# Reading a nanobody's interface with the toxin Doc

The target is the toxin Doc from Actinomycetes, possibly a single domain of it, and the binder is a 120-residue nanobody.

Target sequence: MHYLTLPQLLNLAERLGAAEVRDYGLLDSALARPQSSVFGQDAYPDVWQKAAALMESLARNHALVDGNKRLSWYATWVFLHLNGHPLDADFDVDEAEAFVLDVCQGALDVPKIAAQLPRFAR

Starting nanobody: EVQLVESGGGLVQAGGSLRLSCAASGFTISNLDATWYRQAPGKEREWVAAILFIDLLVYADSVKGRFTISRDNSKNTVYLQMNSLKPEDTAVYYCNVQTQGLGVPRINYWGQGTQVTVSS

The two are predicted to dock like this:
């Protein structure tokens, strides 16, 4: 399992034009969440649940002044790509925008996000 | 005016090397994700290697250690260096460049493909 680092995430935010960080600790927390454990067991046992936890945290914890939605989408797919699940070259952009908006608004929990992410993979 | 053109394919013996080029004109590739795909006869198209716009390199397991993707922004070109070629690598290789599509204008361009044939 390959995880994003804080330098990689900051580079991604900068390249997205979203480099104004309100709280670096919230970025670090979002990056740590996929690796968290509960009672000694992996809290997110598969790659899709790990990706969903990352996405939810970035979309909702407001670590950036602006661009949290864009960062949540791009960082999630960088993570998935590192773990052998690239974004489909022909993914439906309108469906992806609706999905990310639902994540940002708290309409989807981690299990539901994890169930939906494979729709956009090849 | 917008073009994405692959070149460098051909016939090579197993164990040999080829370097594919994907040259862009009419737009700039430096902030796009670039991906090489391949499709063998009777099979689905599969991804091979990508260079993400943050300059992160990703490889499919079947090519790790043998293929190297790179980008030369001064030439607006993406490369795939293919070493230790095997007959299983025989396919049409396609270059794709895209934005991942949210919050920016959508770019998704494909080249025409270049044939790679590896003889045993």
């Amino acid at each position: 399992m390959h995880y994003l680092t804080l330098p990689q995430l900051l580079n991604l935010a900068e390249r997205l034009g979203a480099a104004e960080v309100r709280d670096y600790g919230l970025l670090d927390s979002a990056l740590a969440r996929p690796q968290s454990s509960v009672f000694g067991q992996d809290a997110y046992p598969d790659v899709w649940q790990k990706a969903a936890a990352l996405m939810e945290s970035l979309a909702r914890n407001h670590a950036l002044v602006d661009g949290n939605k864009r960062l949540s989408w791009y960082a999630t797919w960088v993570f998935l790509h590192l773990n052998g699940h690239p974004l489909d070259a022909d993914f439906d952009v309108d469906e992806a925008e609706a999905f990310v908006l639902d994540v940002c608004q708290g309409a989807l929990d981690v299990p539901k996000i994890a169930a939906q992410l494979p729709r956009f993979a090849r | 005016e917008v073009q994405l053109v692959e070149s460098g394919g051909g016939l090579v013996q197993a164990g040999g090397s080829l370097r594919l080029s994907c040259a862009a004109s009419g737009f700039t590739i430096s902030n796009l994700d670039a991906t090489w795909y391949r499709q063998a006869p009777g099979k689905e198209r599969e991804w091979v290697a990508a260079i993400l716009f943050i300059d992160l390199l990703v490889y499919a397991d079947s090519v790790k250690g043998r293929f190297t993707i790179s980008r030369d922004n001064s030439k607006n070109t993406v490369y795939l260096q293919m070493n230790s070629l095997k007959p299983e690598d025989t396919a049409v290789y396609y270059c794709n460049v895209q934005t991942q599509g949210l919050g920016v204008p959508r770019i998704n361009y494909w080249g025409q493909g270049t044939q790679v044939t590896v003889s045993s």

Numbering runs sequentially along each chain, without an antibody scheme. Every structure and binding effect here is computed, and none is measured.

The starting design lays its CDR2 loop against target helices bearing L12, R15, V78 and L82. CDR3 runs past the target's W73 and Y74 to the loop around A89, with framework residues alongside. This design is the current lead until a variant beats it.

## A50→H + D55→W + L102→Y + R106→F

The binder's A50 grazes the target's H81, and D55 forms a salt bridge with target R15. Binder L102 rests on the target's W73, A96 and V100, while R106 hydrogen-bonds to the backbone of target A89 and lies against F91 and V93. After these changes, how well does it bind?

Prediction: probably far less well. The model finds no reliable placement for the binder. The added rings may crowd the interface, but no single change can be blamed.

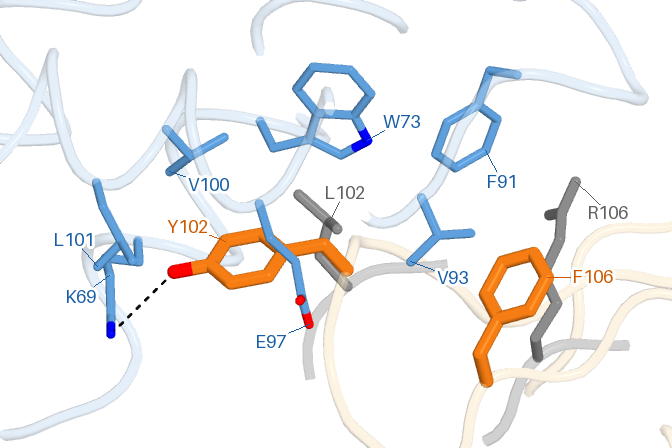
L102→Y and R106→F near the target's W73, F91, V93 and V100, with old side chains gray, new ones orange and target residues blue. Each close-up shows one of several predicted models, with close polar atoms joined by dashes; the text counts only contacts that most of the models share.

## R106→G

Now only R106 changes, the binder's link to the target's A89, F91 and V93. Is binding tightened or loosened?

Prediction: loosened, by the look of it. Glycine makes no lasting contact, and binder N31 loses its hydrogen bond to target R15. Arginine probably contributes both a polar tip and a long stem for packing.

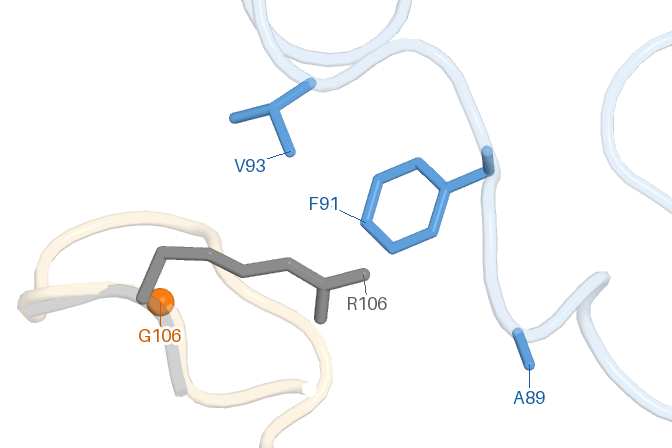
R106→G beside the target's A89, F91 and V93.

## F53→I

Binder F53 touches the target's L12, R15, L16 and Y74, with a backbone hydrogen bond to R15. Is this variant better, worse or the same as the current lead?

Prediction: better, and it becomes the current lead. Isoleucine keeps that bond and still meets R15 and Y74. Binder S30, D33 and L102 gain contacts with target R15, Y74 and F91 respectively, though D55's salt bridge lapses. A smaller side chain may let the loops settle more closely.

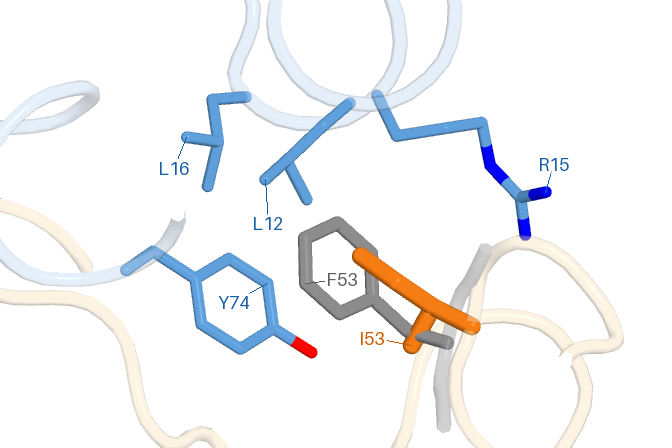
F53→I among the target's L12, R15, L16 and Y74.

## N108→S

Binder N108 hydrogen-bonds to the target's D90 and A89 backbone. How well does the serine variant bind?

Prediction: probably about as well as before, so the lead stays. Serine retains only the A89 bond, suggesting that a small polar group suffices.

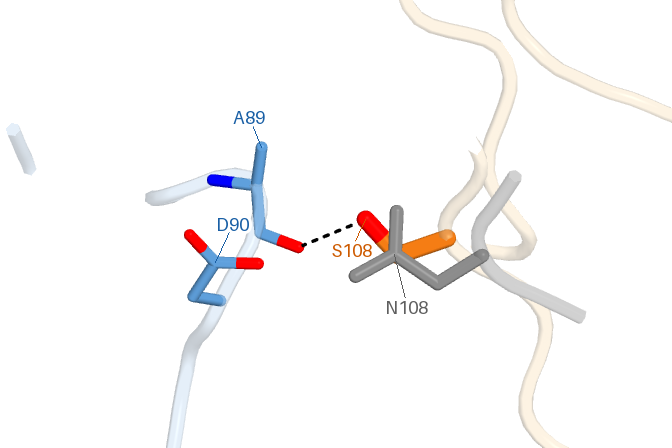
N108→S beside the target's A89 and D90.

## I53→L

Binder I53 sits against the target's R15 and Y74, bonding to R15 through the backbone. Does leucine tighten or loosen binding?

Prediction: seemingly neither, and isoleucine stays. Leucine also reaches target L16, and the backbone bond shifts to Y74. Either aliphatic shape appears to fit.

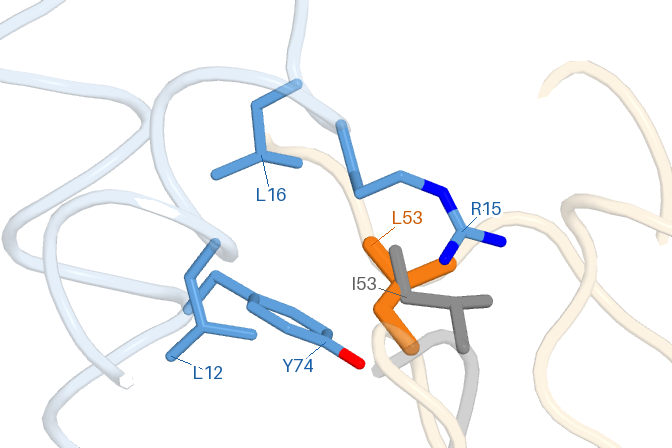
I53→L among the target's L12, R15, L16 and Y74.

## S30→E

Binder S30, in CDR1, has a backbone hydrogen bond to target R15. Is glutamate better, worse or the same?

Prediction: the same, so serine remains. The bond persists and no salt bridge forms, so the side chain probably matters little.

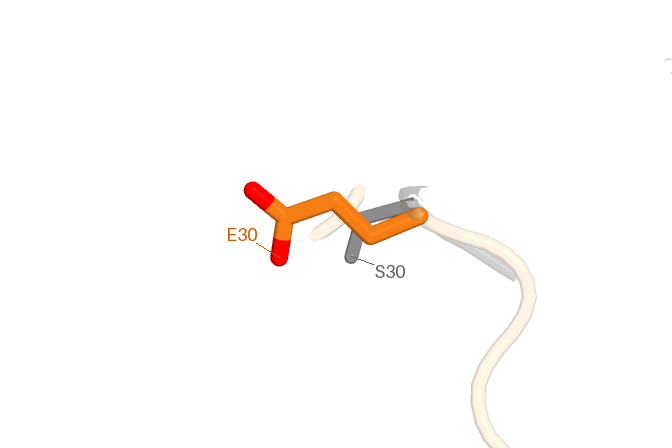
S30→E, with no target residue near enough to draw.

## Q100→W

Binder Q100, in CDR3, leans on the target's Y74 and L87 and makes a backbone hydrogen bond with W73. With tryptophan, how well does it bind?

Prediction: probably better, and this becomes the current lead. Tryptophan keeps those contacts, adds a backbone bond with Y74 and reaches the target's W77, V78 and H81. Binder S30 and D33 lose contacts, while framework Y37 meets target A89. A broad ring likely covers this aromatic, greasy patch more fully than glutamine can.

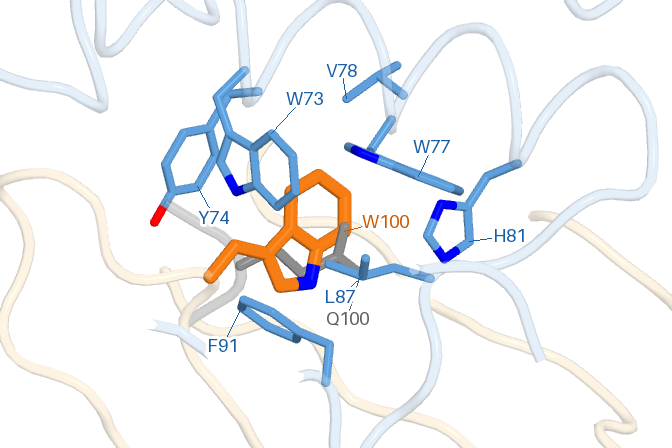
Q100→W among the target's W73, Y74, W77, V78, H81 and L87.

## I54→P + Q98→G + W100→F + N108→S

Binder I54 touches the target's Q8, N11 and L12, and Q98 brushes A89 and F91. Binder W100 covers the patch around target Y74, and N108 bonds to A89 and D90. Is binding tightened or loosened?

Prediction: seemingly neither, so the lead holds. Proline meets target N11 and R15, glycine makes no stable contact, and serine keeps both bonds. Phenylalanine gives up target W77 and V78 but gains A89. Gains and losses may offset each other.

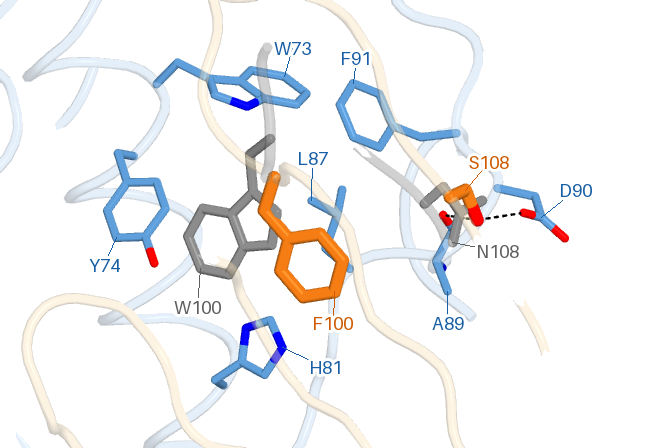
W100→F and N108→S near the target's Y74, H81, L87, A89 and D90.

## L56→D

Binder L56 rests against target L82. Does aspartate make the design better, worse or the same?

Prediction: the same, and leucine stays. Aspartate trades that contact for a hydrogen bond to target Q8, so the greasy contact seems dispensable.

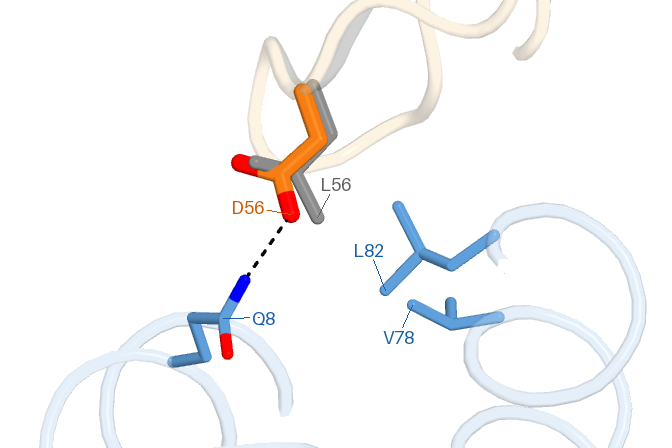
L56→D near the target's Q8, V78 and L82.

## L52→P + Q98→V + L102→I + N108→A

Binder L52 contacts the target's V78 and H81, and Q98 skims A89 and F91. Binder L102 lies along the target's W73, A96, E97 and V100, and N108 bonds to A89 and D90. How well does this variant bind?

Prediction: probably far less well, and it is dropped. Proline shifts to target Y74, valine only grazes A89, isoleucine loses A96, and alanine's methyl group cannot hydrogen-bond. Proline might also distort CDR2, but the effects cannot be separated.

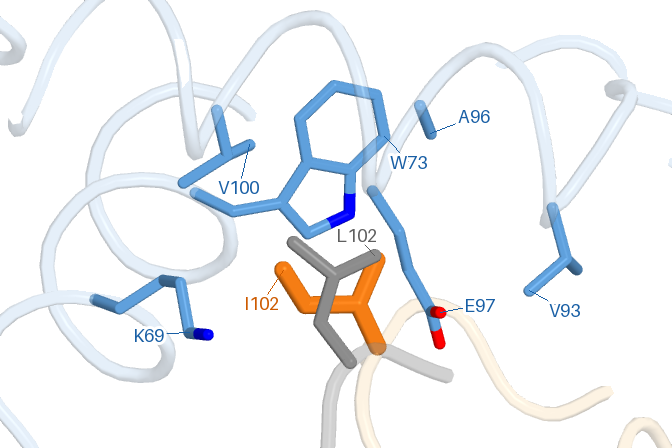
L102→I beside the target's W73, A96, E97 and V100.

## L56→V

The binder's L56, against target L82, now becomes valine. Is binding tightened or loosened?

Prediction: seemingly neither, leaving the lead unchanged. Valine still reaches L82, so leucine's extra length appears unnecessary.

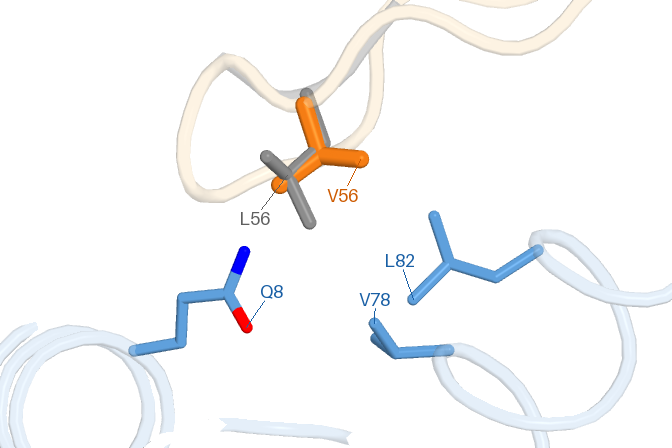
L56→V near the target's Q8, V78 and L82.

## L56→S

Serine takes the same binder leucine's place beside target L82. Is it better, worse or the same?

Prediction: the same, and the lead stands. Serine makes only glancing contact with the target's Q8 and L82. Since acidic, greasy and small polar residues all fare alike, this position probably contributes little.

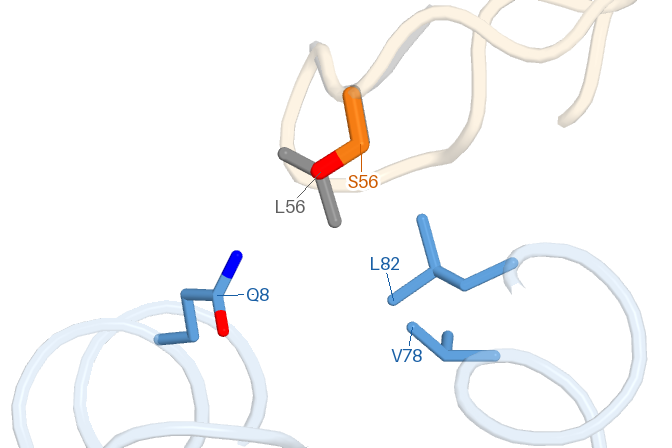
L56→S near the target's Q8, V78 and L82.

## D55→G

In the current lead, binder D55 again forms a salt bridge with target R15. With glycine there, how well does it bind?

Prediction: probably about as well, so aspartate is kept. Glycine has no persistent contact. The bridge may earn little because pairing charges costs them their contact with water.

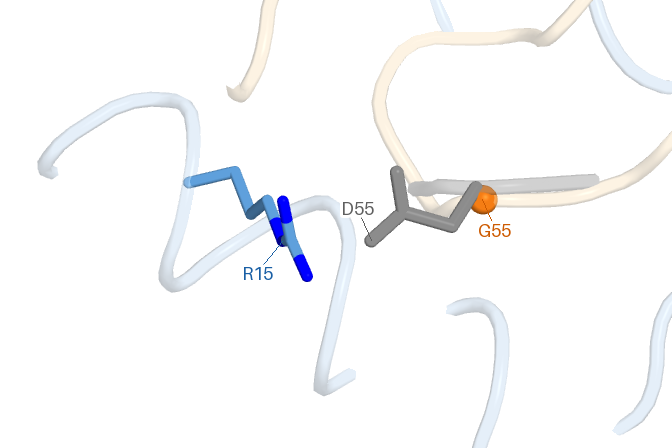
D55→G beside the target's R15.

## V58→Y

Binder V58 nestles against the target's H81 and L82. Does tyrosine tighten or loosen binding?

Prediction: it loosens it greatly, by the look of it, so valine stays. Tyrosine keeps both contacts and adds target G84, so the contacts do not explain the loss. The ring may be too bulky.

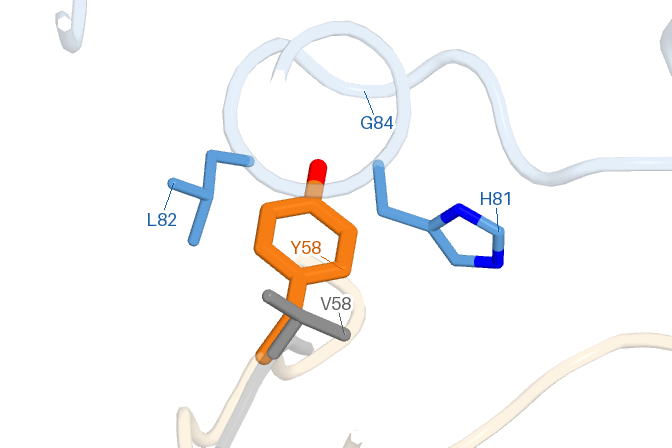
V58→Y beside the target's H81, L82 and G84.

## R106→G alongside I53 and W100

In the current lead, binder R106 bonds to the backbone of target A89 and lies against F91. Is glycine better, worse or the same in this setting?

Prediction: far worse, and arginine remains. Glycine again has no lasting contact, and a new bond from binder Q98 to A89 apparently cannot compensate. Seen in both backgrounds, the loss suggests that R106 anchors CDR3.

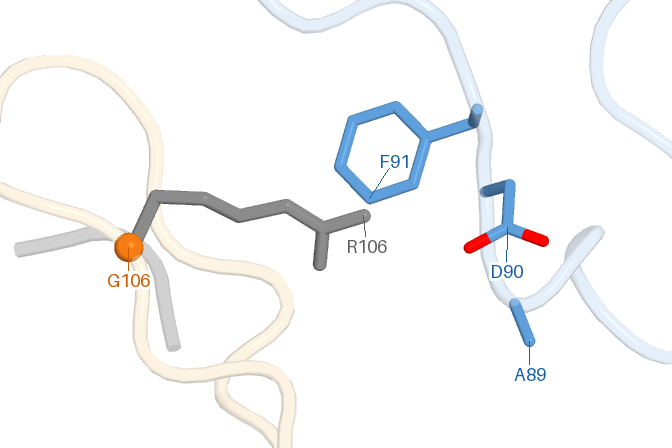
R106→G beside the target's A89, D90 and F91.

## N96→Q

Binder N96 just brushes target A89. With glutamine, how well does it bind?

Prediction: probably about as well, so the lead is unchanged. The contact stays marginal, which may explain why a longer amide makes little difference.

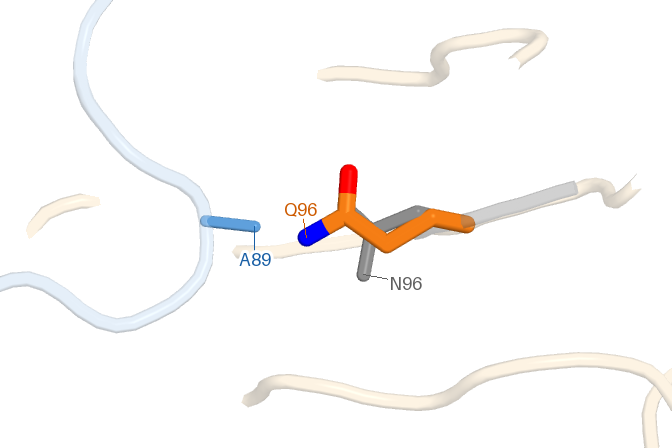
N96→Q near the target's A89.

## L57→E + Q98→M + T99→N + W100→Y

Binder L57 has no regular target contact, Q98 skims the target's A89 and F91, and T99 grazes Y74. Binder W100 spans the target's Y74, W77, V78, H81 and L87. Is binding tightened or loosened?

Prediction: tightened, by the look of it, and this becomes the current lead. Methionine settles against the target's L87 and A89. Tyrosine keeps the backbone bonds with W73 and Y74 and all the packing except V78. Glutamate stays clear of the target, and asparagine remains marginal. Methionine's greasy chain plausibly helps, but no variant isolates it.

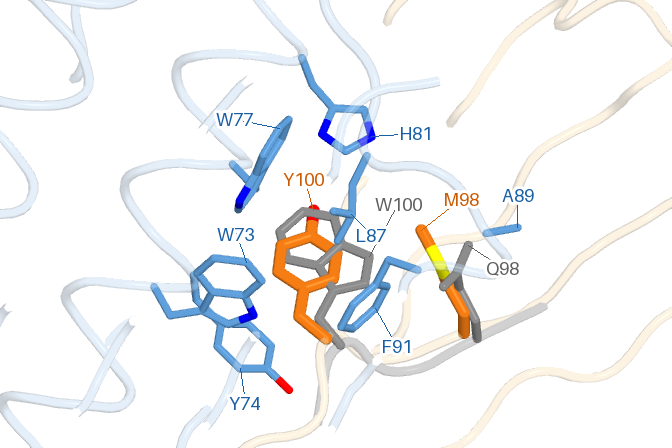
W100→Y and Q98→M near the target's Y74, W77, H81, L87 and A89.

## The resulting design

That variant is the best overall, carrying F53→I + L57→E + Q98→M + T99→N + Q100→Y relative to the start. It is predicted to bind far better than the starting design, with a confidently modelled interface.

Final sequence: EVQLVESGGGLVQAGGSLRLSCAASGFTISNLDATWYRQAPGKEREWVAAILIIDLEVYADSVKGRFTISRDNSKNTVYLQMNSLKPEDTAVYYCNVMNYGLGVPRINYWGQGTQVTVSS

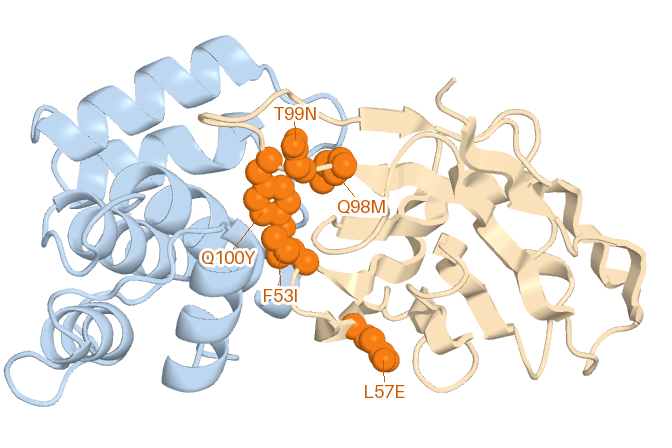
The final complex, with the target pale blue, the binder pale orange and side chains that differ from the start as orange spheres.

## What this target wants from a binder

The predictions favor an aromatic residue at binder position 100, over the target's Y74, W77, H81 and L87. They favor arginine at 106 against target A89 and F91, a medium aliphatic residue at 53 beside target R15, and compact valine at 58 against target H81 and L82.

The best design also places binder L52, M98 and L102 on greasy target surface, though none is tested alone. Binder position 108 accepts asparagine or serine for bonding to target A89, while 30, 55, 56 and 96 tolerate the changes tried.

The predictions argue against glycine at 106 and tyrosine at 58, and they counsel caution about adding several bulky rings at once.